The target is an activity-regulated cytoskeleton-associated protein-like protein from spinach (Spinacia oleracea), possibly a single domain of it.

Target sequence: MFFDGKGNPKQHVAHFIETCNNAGTEGDLLVKQFVRSLKEVAFDWYTDELAPGSIDSWDQMEKMFLNRFFNTRRIVSMLELTQTNQLEGEPVVEYIDRWRTLSLQCKDHLHETSAIDMCIQGMDWDLVYILQGIRPRTIQDLATRAHEMENSLANHEEKSD

The starting design is a helical minibinder of 63 residues: SMEEIRKQLFKNLKERAKKAGYKDEEELKEKFEKFISNILEEGGLSESEIALKYVEFLKEVLN

The site is a mostly helical surface that includes the target's hydrophobic Met78, Leu79, Met118 and Trp125, polar Thr82, Gln83, Asn85 and Gln121, and acidic Asp108 and Asp117. The binder faces it with helices 1 and 3, and every change is made to the binder. All structures and binding outcomes here are computer predictions, not measurements.

## Trial 1: K59H

Binder Lys59, on helix 3, lies against target Asp117 and forms a salt bridge with it. K59H is predicted to weaken binding, and the model cannot place the variant reliably. Histidine is shorter and mostly uncharged, so it probably cannot sustain the bridge.

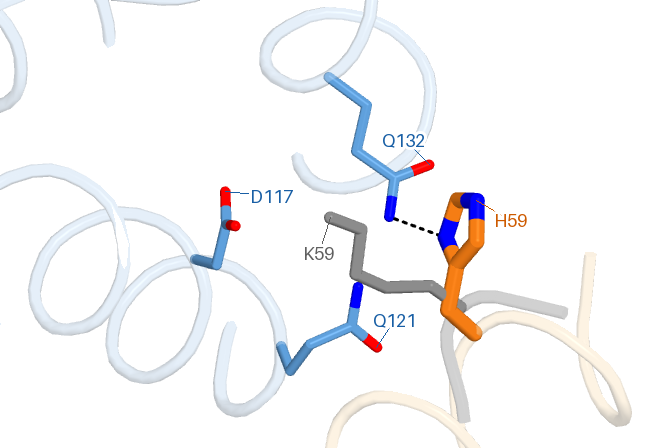
K59H near target Asp117, Gln121 and Gln132, with the old side chain gray, the new one orange and target residues blue. The close-ups each come from a single predicted structure, whose polar contacts are dashed; the description keeps to bonds found in a majority of the models.

## Trial 2: Q8Y/R16Q/L62F

On the binder, Gln8 hydrogen-bonds to target Gln83, while Leu62 grazes target Trp125. Binder Arg16 hydrogen-bonds to the target's Asn85 and the backbone of Thr82 and Gln121. The calculation disfavors the combination and finds no dependable binding mode. Losing arginine's reach is a plausible cause, but any of the three changes could contribute.

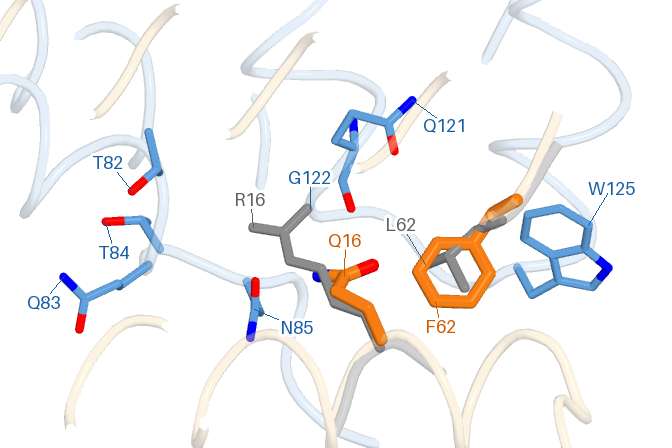
R16Q and L62F, laid onto the earlier pose, near target Thr82, Asn85, Gln121 and Trp125.

## Trial 3: R16V/A20F/Y54F

Binder Arg16 changes again, along with Ala20, which rests on target Trp125, and Tyr54, which brushes target Thr82. This set is expected to hurt, and its placement is uncertain. Valine has no side-chain hydrogen-bond donors and phenylalanine may crowd Trp125, though the effects cannot be separated.

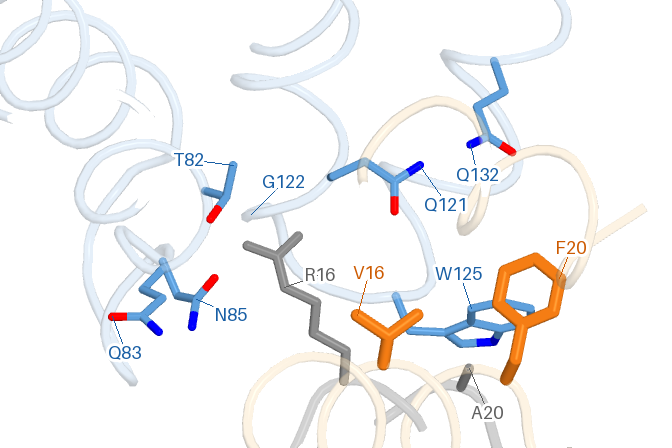
R16V and A20F near target Thr82, Asn85, Gln121 and Trp125.

## Trial 4: L52K

Binder Leu52 sits against target Met78. With lysine there, predicted binding weakens and no reliable complex emerges. Putting a charge against a hydrophobic methionine probably costs hydration with little in return.

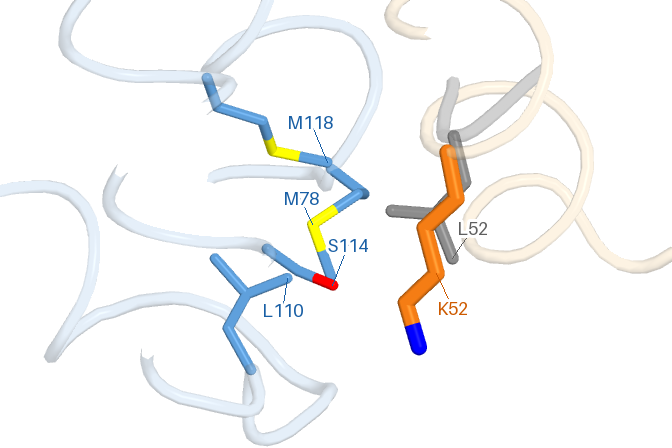
L52K near target Met78, Leu110 and Met118.

## Trial 5: K19A/S37E/V55L

Binder Lys19 lightly touches target Gln86 and Trp125, Ser37 on helix 2 has no stable partner, and Val55 meets target Asp117 and Met118. The calculation favors the trio, which becomes the best design so far.

Binder Leu55 keeps valine's partners and also reaches target Gln121, while Ala19 and Glu37 add no contacts. Binder Leu9 now meets target Leu79 and Gln83, and Arg16 shifts from target Thr82 and Asn85 toward Gly122 and Met123. Fuller packing by leucine is the likeliest explanation, but it is not tested alone.

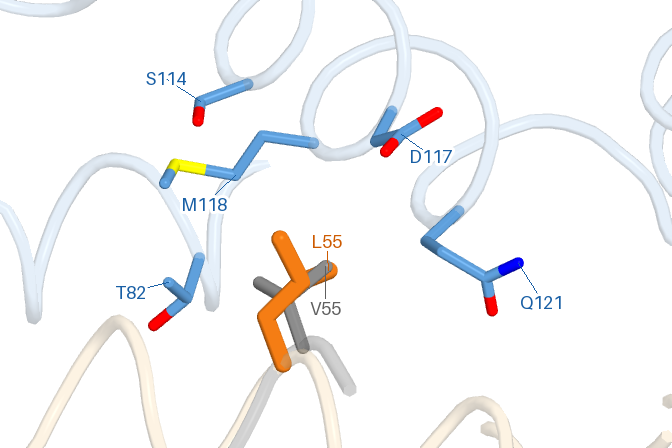
V55L near target Asp117, Met118 and Gln121.

## Trial 6: R16E/L55I/L58K

Binder Arg16 now hydrogen-bonds to the backbone of target Gln121 and Met123. Binder Leu55 lies against target Asp117, Met118 and Gln121, and Leu58 just reaches Gln121. Changing all three is predicted to weaken binding greatly, leaving no trustworthy placement. Glutamate cannot donate hydrogen bonds to backbone carbonyls, which may matter, although the other changes could share the blame.

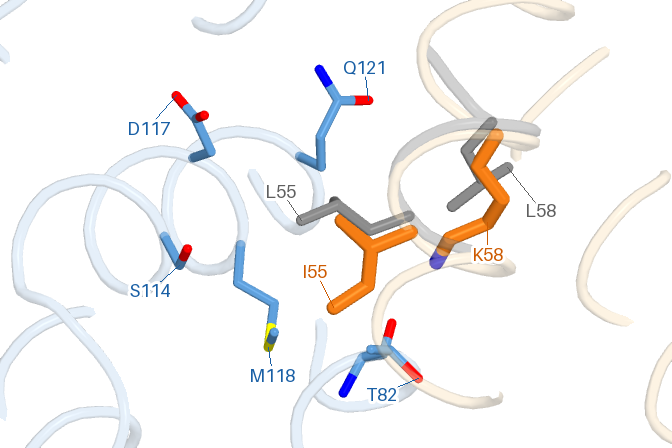
L55I and L58K, laid onto the earlier pose, near target Thr82, Met118 and Gln121.

## Trial 7: L58R

Binder Leu58, with its marginal contact to target Gln121, now changes alone. Arginine is predicted to strengthen binding greatly and is carried forward. It hydrogen-bonds to the backbone of target Thr82 and Gln121, while binder Asn63 gains contacts with target Gln121 and Trp125. The long side chain and its guanidinium group apparently satisfy carbonyls that leucine cannot use.

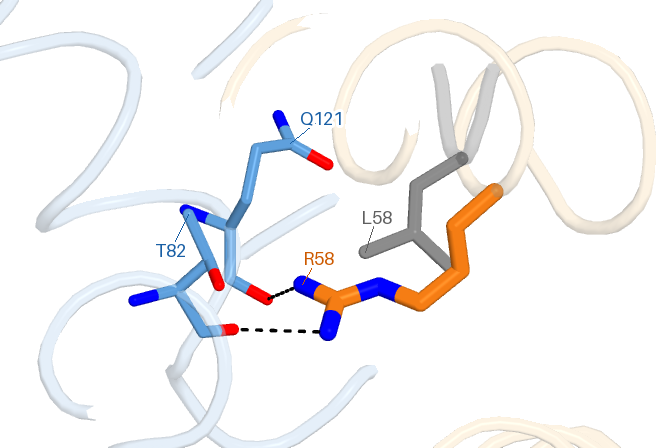
L58R near target Thr82 and Gln121.

## Trial 8: E47S

Binder Glu47 rests on target Leu79. Serine is strongly disfavored by the calculation. The binder adopts a different pose, in which Ser47 hydrogen-bonds to target Glu148, outside the original site. A larger or acidic side chain may help hold the original arrangement.

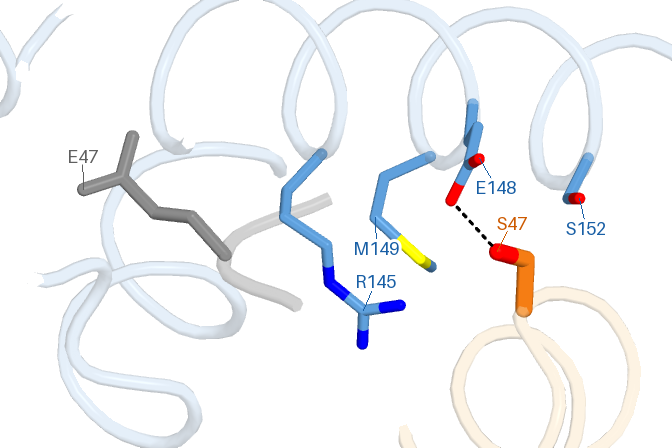
E47S, with the old binder laid onto the new pose, near target Arg145, Glu148 and Met149.

## Trial 9: N38D

Binder Asn38, on helix 2, makes no lasting contact with the target. N38D leaves predicted binding essentially unchanged and is not kept. Aspartate finds no partner either, which probably explains the indifference.

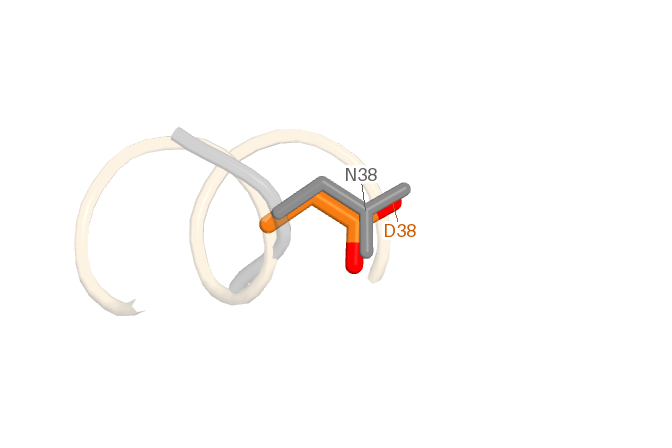
N38D, with no target residue close enough to be drawn.

## Trial 10: Y54N

Binder Tyr54 only skims target Thr82. Asparagine is expected to help, and it joins the best design so far. It has no steady target contact itself, but binder Asn12 gains a hydrogen bond to target Asn85. Removing the ring may let the helices settle differently, though the contacts do not show how.

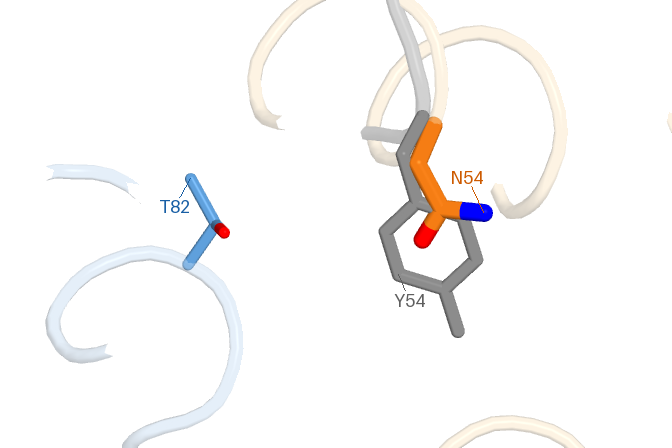
Y54N near target Thr82.

## Trial 11: L62A

By now, binder Leu62 lies against target Trp125. Trimming it to alanine is expected to hurt considerably. Ala62 still touches the tryptophan, but binder Asn63 loses a hydrogen bond to target Gln132. A methyl group presumably covers too little of the ring: keeping a contact does not guarantee keeping its value.

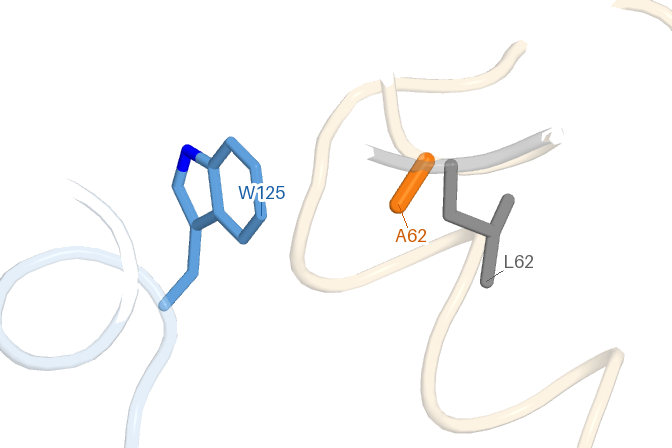
L62A near target Trp125.

## Trial 12: R16F

Binder Arg16 hydrogen-bonds to the backbone of target Gln121 and Met123 and lies against Gly122 and Trp125; its own backbone also bonds to Trp125. The calculation strongly disfavors phenylalanine and cannot settle on a pose. This single change suggests that bulk is no substitute for arginine's hydrogen-bond donors.

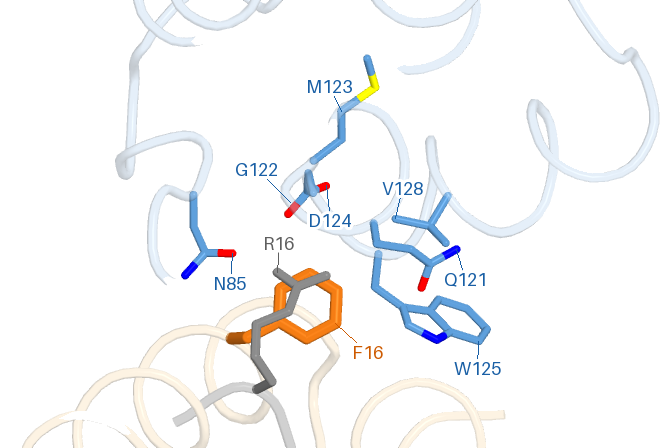
R16F near target Gln121, Gly122, Met123 and Trp125.

## Trial 13: S48D

Binder Ser48 touches target Met78 and hydrogen-bonds to target Asp108. S48D is predicted to weaken binding sharply. Aspartate gains a hydrogen bond to the Met78 backbone but brings its negative charge close to Asp108, and binder Arg16 loses its contacts with target Trp125. Trading the Asp108 hydrogen bond for repulsion is the likely cause.

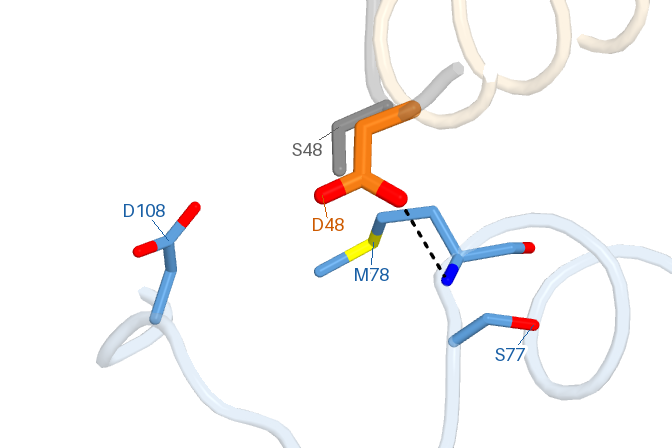
S48D near target Ser77, Met78 and Asp108.

## Trial 14: E47D

Binder Glu47, still against target Leu79, is shortened by one carbon. The calculation is about neutral, so glutamate stays. Asp47 keeps the Leu79 contact. Taken with the serine result, this suggests that the acidic group, or a modest amount of bulk, matters more than exact length.

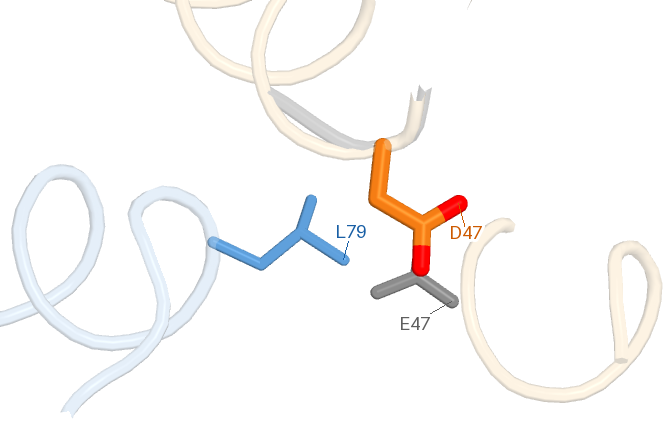
E47D near target Leu79.

## Trial 15: F10L/E41K/R58K

Binder Phe10 and Glu41 have no steady target partners, while Arg58 hydrogen-bonds to the backbone of target Thr82. Together, the changes are expected to hurt badly. Lys58 keeps that bond and the other two remain out of contact, but binder Asn12 loses its bond to target Asn85. These contacts hardly explain so large a drop, and no one change can be singled out.

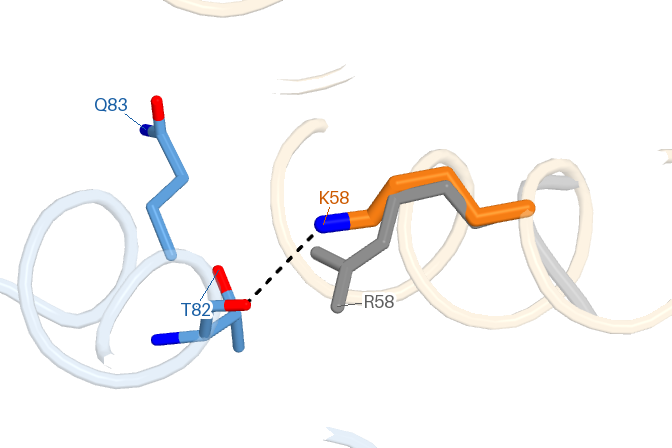
R58K, with the old binder laid onto the new pose, near target Thr82 and Gln83.

## Trial 16: R16Y

Binder Arg16, bonded to the backbone of target Gln121 and Met123 and lying against Trp125, becomes tyrosine. Predicted binding is much weaker, with no credible placement. A hydroxyl on a rigid ring apparently cannot replace a flexible, positively charged donor.

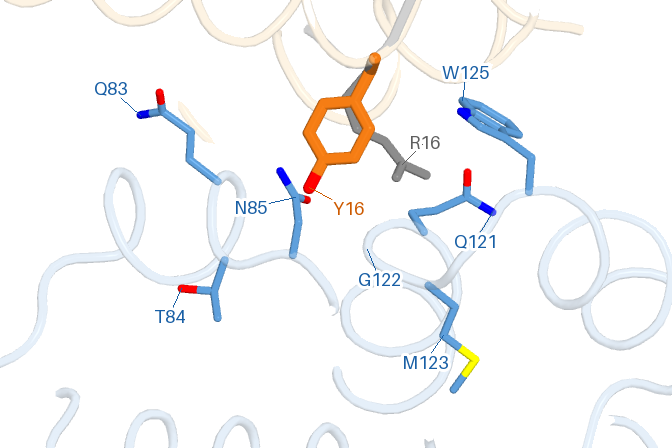
R16Y, laid onto the earlier pose, near target Gln121, Gly122, Met123 and Trp125.

## What the predictions favor

The best design overall comes from trial 10 and carries K19A/S37E/Y54N/V55L/L58R. Its interface is modelled with confidence, and it is predicted to bind far better than the starting design.

Final sequence: SMEEIRKQLFKNLKERAKAAGYKDEEELKEKFEKFIENILEEGGLSESEIALKNLEFRKEVLN

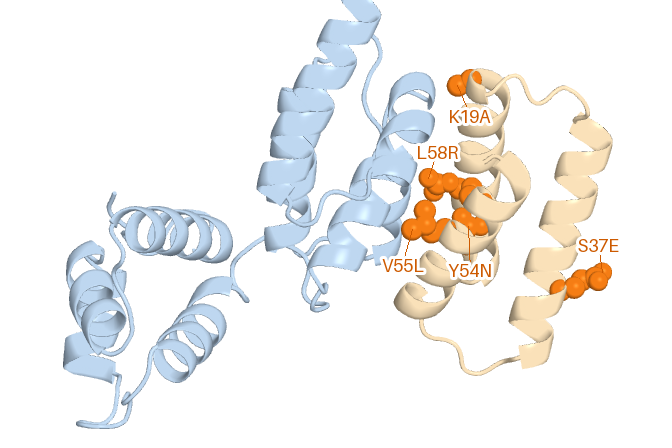
The final complex, with the target pale blue, the binder pale orange and side chains that differ from the start as orange spheres.

The predictions favor long, positive hydrogen-bond donors facing the target's backbone: binder Arg16 at target Gln121 and Met123, and binder Arg58 at target Thr82. They also favor leucines over the hydrophobic patches, with binder Leu52 on target Met78, Leu62 on Trp125 and, less certainly, Leu55 on Met118.

The target's acids appear to need complementary partners, namely binder Lys59 for Asp117 and the small, neutral Ser48 for Asp108. Binder position 47, beside target Leu79, accepts either acidic residue, and position 54 does better with asparagine than tyrosine.

On this evidence, a binder should avoid replacing Arg16, putting lysine at 52 or histidine at 59, shrinking 47 to serine or 62 to alanine, and placing a negative charge beside target Asp108.